The target is a carboxymuconolactone decarboxylase family protein from Burkholderiaceae, possibly a single domain of it.

Target sequence: MRPRLAPRDRSLVTVSALVANGQVGQIPYHLNRAMDNGLTRDDASEVLTQLAFYAGWPNVFSAMPAFKDVFAKRS

Starting minibinder, 83 residues: SLEKAKKAGKSLVENPSKLFDVMADVAEEDDDDDDDEFTDEDLDEIENAMKEAAKKRGIPPRKEWPKEDKRIIKKLVKHALRQ

Here is the predicted structure of the unmutated complex.
Amino acid sequence: MRPRLAPRDRSLVTVSALVANGQVGQIPYHLNRAMDNGLTRDDASEVLTQLAFYAGWPNVFSAMPAFKDVFAKRS
Amino acid sequence: SLEKAKKAGKSLVENPSKLFDVMADVAEEDDDDDDDEFTDEDLDEIENAMKEAAKKRGIPPRKEWPKEDKRIIKKLVKHALRQ
Repeated sequence: MRPRLAPRDRSLVTVSALVANGQVGQIPYHLNRAMDNGLTRDDASEVLTQLAFYAGWPNVFSAMPAFKDVFAKRS
Repeated sequence: SLEKAKKAGKSLVENPSKLFDVMADVAEEDDDDDDDEFTDEDLDEIENAMKEAAKKRGIPPRKEWPKEDKRIIKKLVKHALRQ
């Protein structure tokens, strides 16, 4: 069995799934966990760009207020 | 102009931090403006430019972009052009 996913990677996978499903309410918790474990603001911005082309622009757009709020509270 | 709009769309894809900022601003706007500045054909050209930029970054785009995606891209590009 391969080693378990790093906490950063697990939280990032969770955030990506929440964005793709339109489950915005849970995004702040898991994004904060990912960032607590090393995901930078720049990394998160690149994640949303990636997701826009796979999960669709509407789901990413709906997620933006949550990302913005998390970023603002952590600066 | 269409050429400026295509460049703006490409720039957003090439610069994730810029794209994030534009998306954040547009998400806070209540934009009911429905002018005809860009035709459906214009939006297709902008989409293709953005898809090519995404492809160069290793992000193979979806084959189909639904109407909602086109609407959002229009908003993002219009906002970016105001900058």

The site is mostly helical. Target F53, Y54, W57, F61, M64, F67 and F71 form a hydrophobic surface, accompanied by polar target residues such as R41, D42, S45, E46 and K68. All structures and binding outcomes here are computed, not measured. Each variant is built on, and compared with, the best design so far, called the parent sequence.

Problem. In binder helix 2, L19 touches target T49 and W57, while F20 nestles among target L48, M64, F67, K68 and F71. Verdict on L19->N with F20->W?

Solution. Predicted to be detrimental. No reliable bound structure emerges. Asparagine may be too polar for its place or tryptophan too bulky, but their effects cannot be separated.

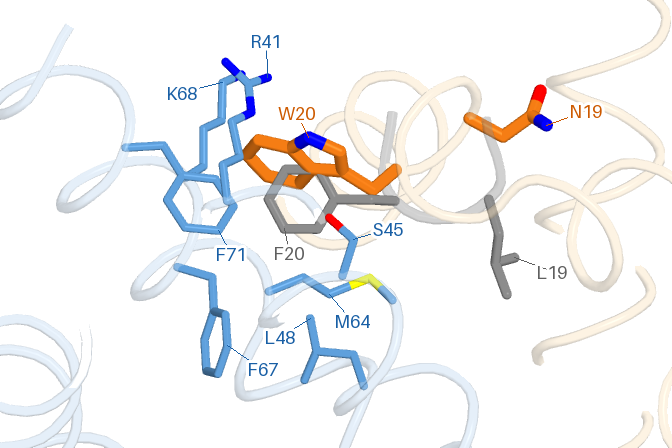
Binder L19->N and F20->W are shown with target L48, M64, F67 and F71, with old side chains gray, new ones orange and target residues blue. The close-ups each come from a single predicted structure, whose polar contacts are dashed; some don't hold up in repeat predictions, and the text doesn't count them.

Problem. Binder A27, also in helix 2, meets target F61 and P65, and binder L19 meets target T49 and W57. Report the expected binding outcome of L19->Y with A27->Y.

Solution. Likely impaired relative to the parent sequence. The binder's placement is uncertain, though either tyrosine could crowd this helix against the target.

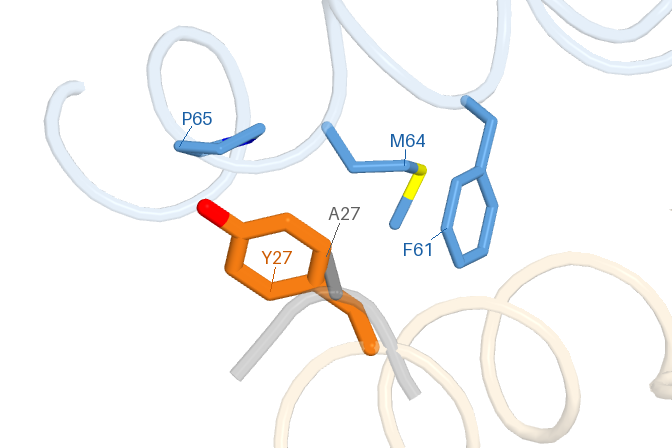
Binder A27->Y is shown with target F61, M64 and P65.

Problem. Binder F20 occupies the patch around target M64 and F67. Binder D69, in helix 4, hydrogen-bonds to the target W57 backbone and touches target W57 and P58. True or false: F20->H with D69->Q strengthens predicted binding.

Solution. False; predicted binding gets weaker. With no dependable complex to inspect, lost hydrophobic packing and a disturbed backbone bond are both possible causes.

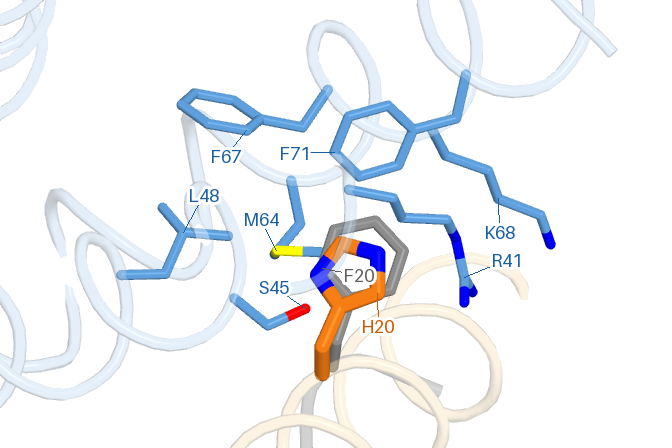
Binder F20->H is shown among target L48, M64, F67 and F71.

Problem. Binder A54, in helix 3, rests on target F53. With A54->L, is modelled binding tightened or loosened?

Solution. Seemingly neither, so the parent sequence stays. Leucine still meets target F53. Binder R62 gains a hydrogen bond to that residue's backbone while binder I59 loses touch with it, and such shifts may cancel out.

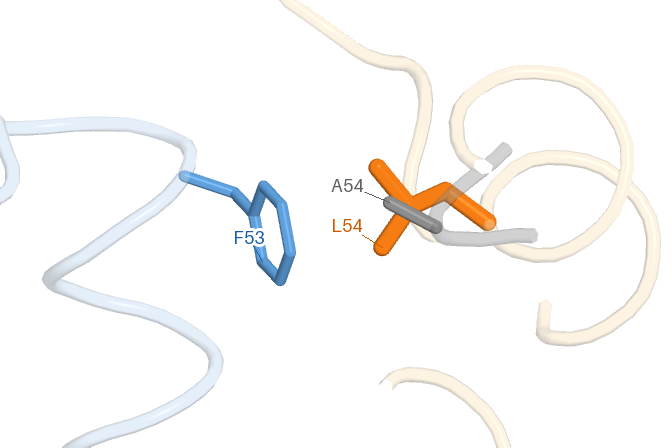
Binder A54->L is shown beside target F53.

Problem. Binder F20 contacts target L48, M64, F67, K68 and F71. True or false: the F20->L variant is predicted to bind less tightly than the parent sequence.

Solution. False; predicted binding is roughly equal, and the mutation is not kept. Leucine reaches target S45, L48 and F71, while binder S17 loses its bond to target D42. A smaller hydrophobic side chain apparently suffices here.

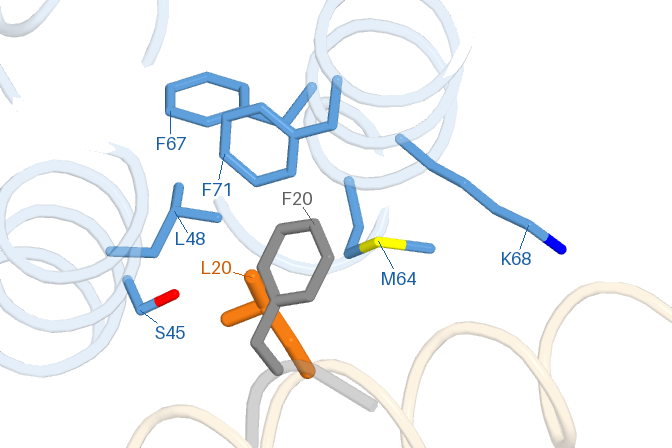
Binder F20->L is shown with target S45, L48, M64 and F71.

Problem. Binder M23, in helix 2, lies against target W57, V60 and M64. Binder I72, in helix 4, touches target W57, P58 and F61. Verdict on M23->V with I72->V?

Solution. Detrimental in the prediction, with no trustworthy placement. Shortening one or both side chains may leave a gap around target W57.

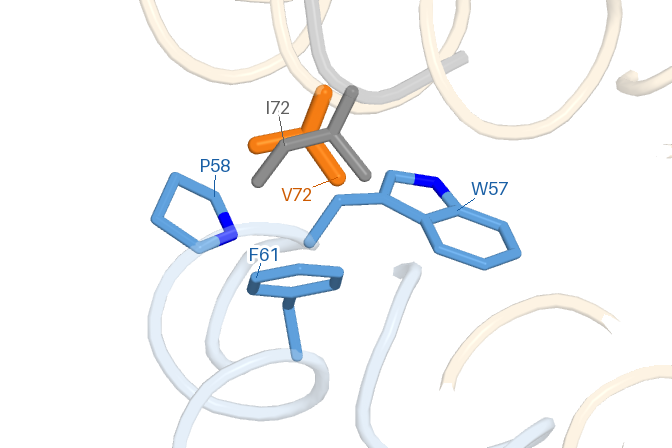
Binder I72->V is shown with target W57, P58 and F61.

Problem. Binder D69 sits against target P58 and bonds to the target W57 backbone. Report the expected binding outcome of D69->M alone.

Solution. Likely impaired relative to the parent sequence. The new contacts are uncertain, but methionine cannot replace aspartate's hydrogen bond, which plausibly explains the loss.

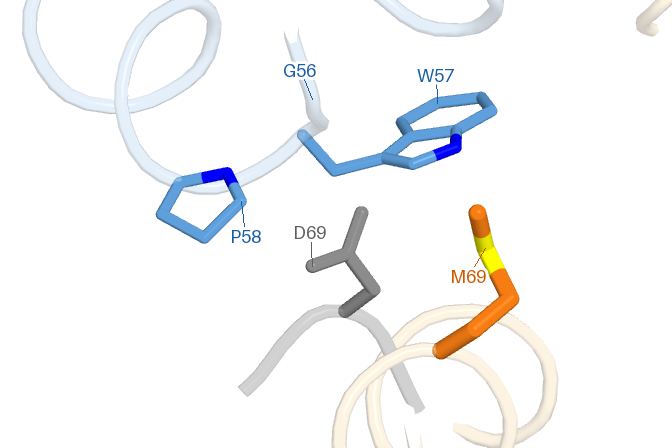
Binder D69->M is shown with target G56, W57 and P58.

Problem. In binder helix 2, P16 touches target S45 and E46, and A27 touches target F61 and P65. Binder M50, in helix 3, meets target W57. True or false: combining P16->A, A27->R and M50->Q strengthens predicted binding.

Solution. False; predicted binding gets much weaker, and no convincing complex forms. Trimming proline while bringing charge and polarity to aromatic surfaces may spoil several contacts at once.

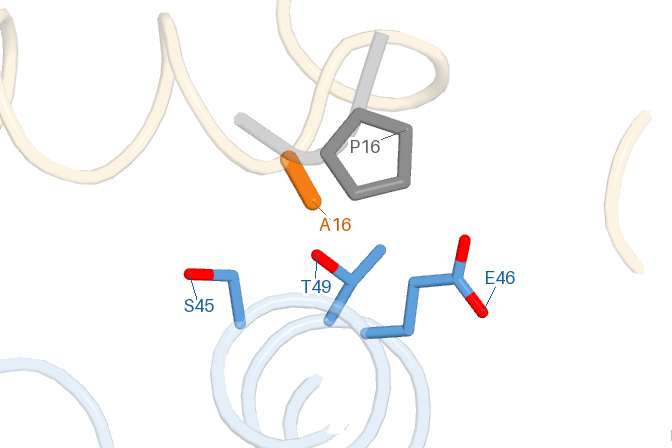
Binder P16->A is shown with target S45, E46 and T49.

Problem. Binder R57, in helix 3, only grazes target E46. With R57->K, is modelled binding tightened or loosened?

Solution. Seemingly neither, and arginine stays. Lysine has no lasting target contact, so this charge-preserving swap probably has little to disturb.

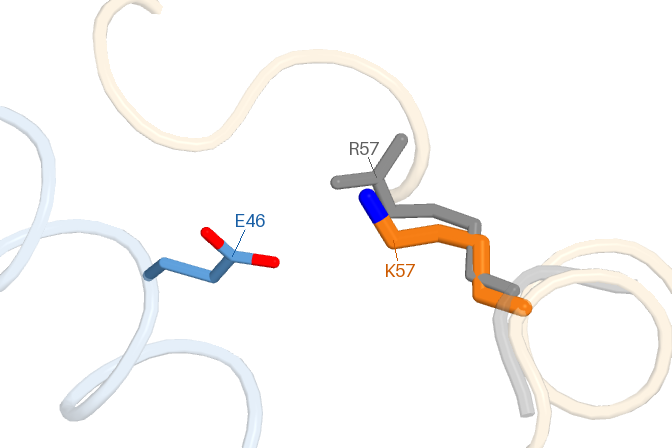
Binder R57->K is shown with target E46.

Problem. Binder S17, in helix 2, hydrogen-bonds to target D42, and binder loop residue P61 leans on target F53. True or false: the variant with S17->N and P61->N is predicted to bind less tightly than the parent sequence.

Solution. False; it is predicted to bind more tightly, and both mutations enter the parent sequence. Binder N17 bonds to target S45 as well as D42, while binder N61 still touches target F53. The amide's wider hydrogen bonding may help, although neither mutation is tested alone.

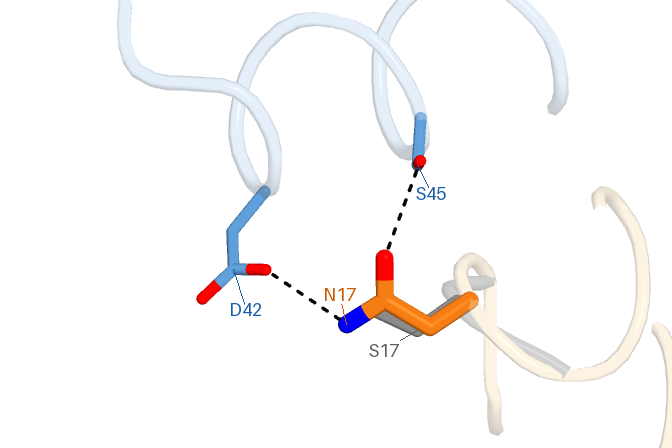
Binder S17->N is shown with target D42 and S45.

Problem. Binder E3, in helix 1, has no persistent target contact. Binder loop residue W65 touches target F53 and W57, and binder I72 touches target W57, P58 and F61. Verdict on E3->K, W65->F and I72->V together?

Solution. Predicted to be beneficial, and all three are carried forward. Binder K3 stays off the interface, F65 rests on target F53, and binder V72 keeps isoleucine's partners. These contacts do not explain the gain. They do suggest that valine fits at 72, making M23->V the likelier cause of the earlier paired loss.

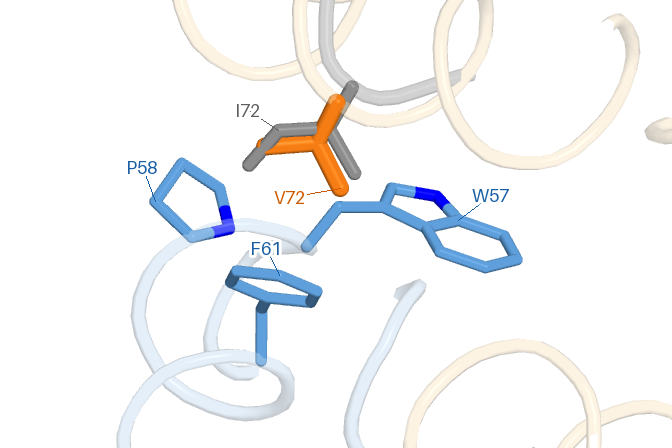
Binder I72->V is shown against target W57, P58 and F61.

Problem. Binder M23 now contacts target W57, V60, F61 and M64. Binder A54 meets target F53, and binder I73, in helix 4, meets target W57. Report the expected binding outcome of M23->T, A54->D and I73->H together.

Solution. Likely greatly impaired relative to the parent sequence. The variant cannot be placed reliably. Each mutation brings a polar group to a hydrophobic surface, where shedding water is probably costly.

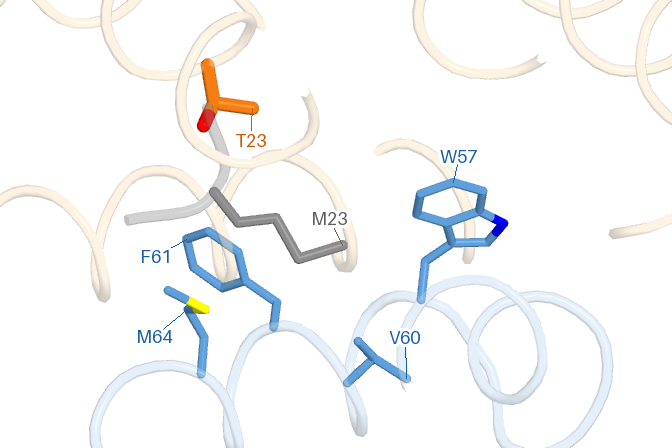
Binder M23->T, overlaid on the parent's pose, is shown with target W57, V60, F61 and M64.

Problem. Binder N17 hydrogen-bonds to target R41, D42 and S45 in the current parent. Binder L19 touches target T49 and, like binder I73, target W57. True or false: combining N17->S, L19->F and I73->L strengthens predicted binding.

Solution. False; predicted binding gets far weaker. Binder S17 bonds only to target D42, binder F19 keeps leucine's partners, and binder L73 loses steady contact. Reduced hydrogen bonding and poorer packing around target W57 may both contribute.

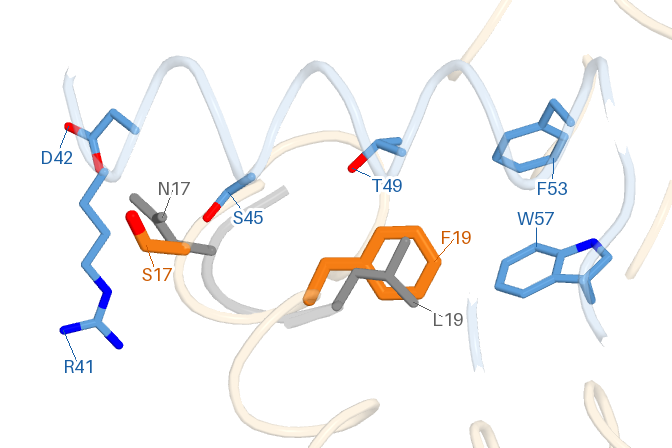
Binder N17->S and L19->F are shown with target R41, D42, S45, T49 and W57.

Problem. Binder F20 now lies against target R41, L48, M64, F67, K68 and F71. With F20->E, is modelled binding tightened or loosened?

Solution. Loosened, by the look of the prediction. Glutamate forms a salt bridge with target R41, bonds to target S45 and still touches target M64, but leaves target L48, F67 and F71. Binder N17 also loses its bond to target D42. The new polar contacts apparently cannot repay the lost hydrophobic burial, which leucine partly preserves.

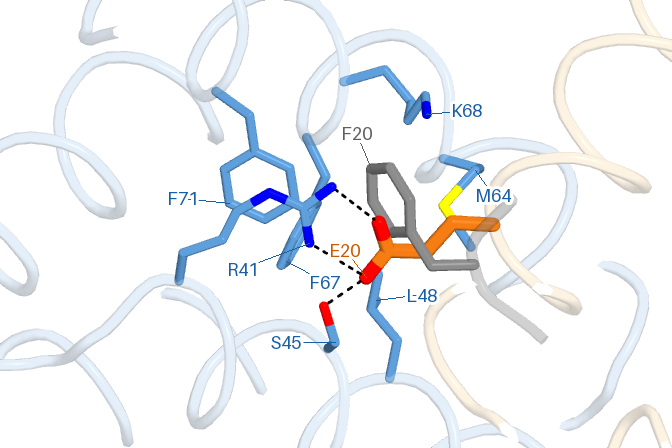
Binder F20->E is shown with target R41, S45, L48, M64, F67 and F71.

Problem. Along helix 2, binder P16 touches target S45, E46 and T49, binder A27 touches target F61, and binder E28 forms a salt bridge with target K68. True or false: the variant with P16->N, A27->M and E28->Q is predicted to bind less tightly than the parent sequence.

Solution. True, it is predicted to bind less tightly. Binder N16 bonds to target T49, and binder M27 reaches target F61 and P65. However, the salt bridge disappears and binder N17 releases target D42 and S45, losses that may outweigh the gains.

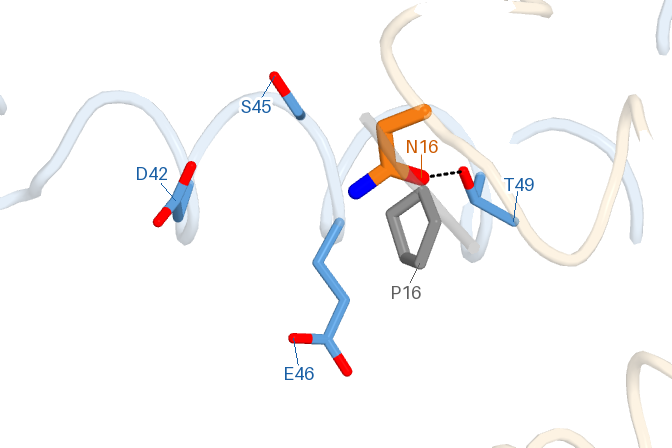
Binder P16->N is shown with target D42, S45, E46 and T49.

Problem. Binder L19 rests against target T49 and W57, and binder E28 pairs with target K68. Verdict on L19->H with E28->D?

Solution. Predicted to be strongly detrimental. Neither new residue holds a steady target contact. Histidine is probably a poor substitute for nonpolar leucine, and aspartate, despite keeping the charge, may be too short to reach target K68.

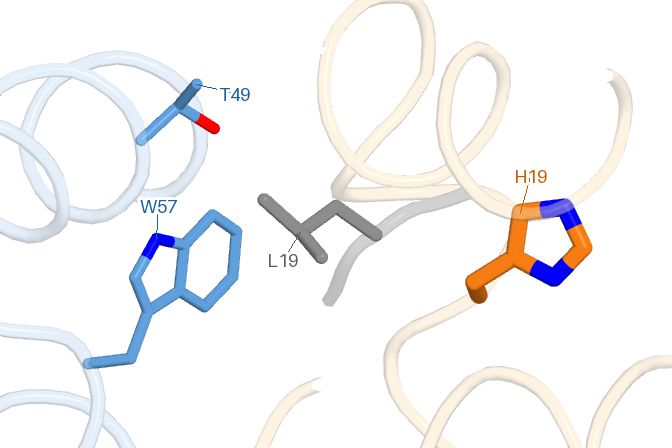
Binder L19->H is shown with target T49 and W57.

Problem. Binder loop residue P60 lightly brushes target Y54. Report the expected binding outcome of P60->I.

Solution. Likely improved relative to the parent sequence, and the mutation is kept. Binder I60 makes a backbone hydrogen bond to target Y54. Replacing proline frees a backbone NH and relaxes the loop, which may matter more than the isoleucine side chain itself.

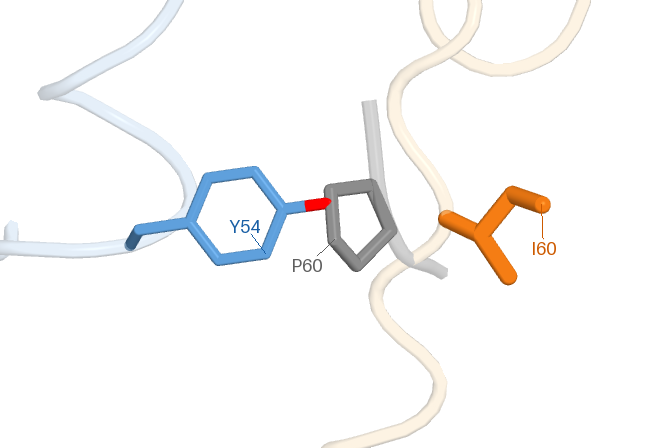
Binder P60->I is shown beside target Y54.

The best design overall carries E3->K, S17->N, P60->I, P61->N, W65->F and I72->V. It is predicted to bind far better than the starting design, and its interface is modelled with confidence.

Final sequence: SLKKAKKAGKSLVENPNKLFDVMADVAEEDDDDDDDEFTDEDLDEIENAMKEAAKKRGIINRKEFPKEDKRVIKKLVKHALRQ

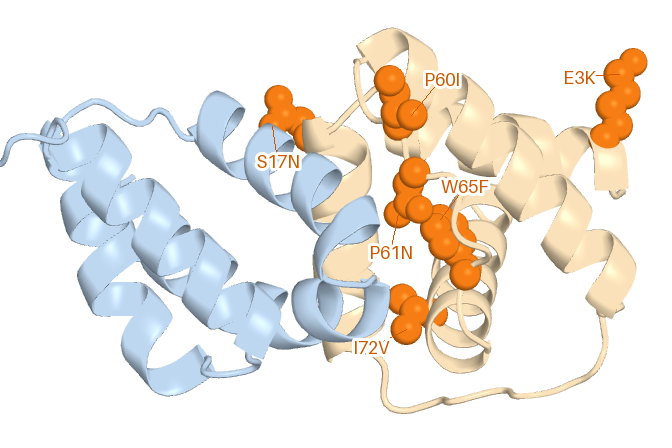
The final complex shows the target in pale blue and the binder in pale orange, with mutated side chains as orange spheres.

Against this target, the predictions favor a closely fitted hydrophobic face. Binder L19, M50, F65, V72, I73 and L76 surround target W57, while binder M23 covers target V60, F61 and M64. Binder position 20 suits phenylalanine or leucine against target L48 and F71, and binder position 54 accepts alanine or leucine against target F53.

Around that face, they favor polar groups with the right reach: binder N17 toward target D42 and S45, binder E28 toward target K68, and binder D69 toward the target W57 backbone. In the loop, they favor binder I60, whose backbone bonds to target Y54, beside binder N61, which bonds to the target F53 backbone in the final complex.

The clearest things to avoid are an acidic residue at binder position 20 and loss of the hydrogen-bonding aspartate at 69. The predictions also disfavor replacing binder P16 or L19, shortening M23, enlarging A27, or putting polar groups at 50, 54 and 73, though that evidence comes only from combined mutations.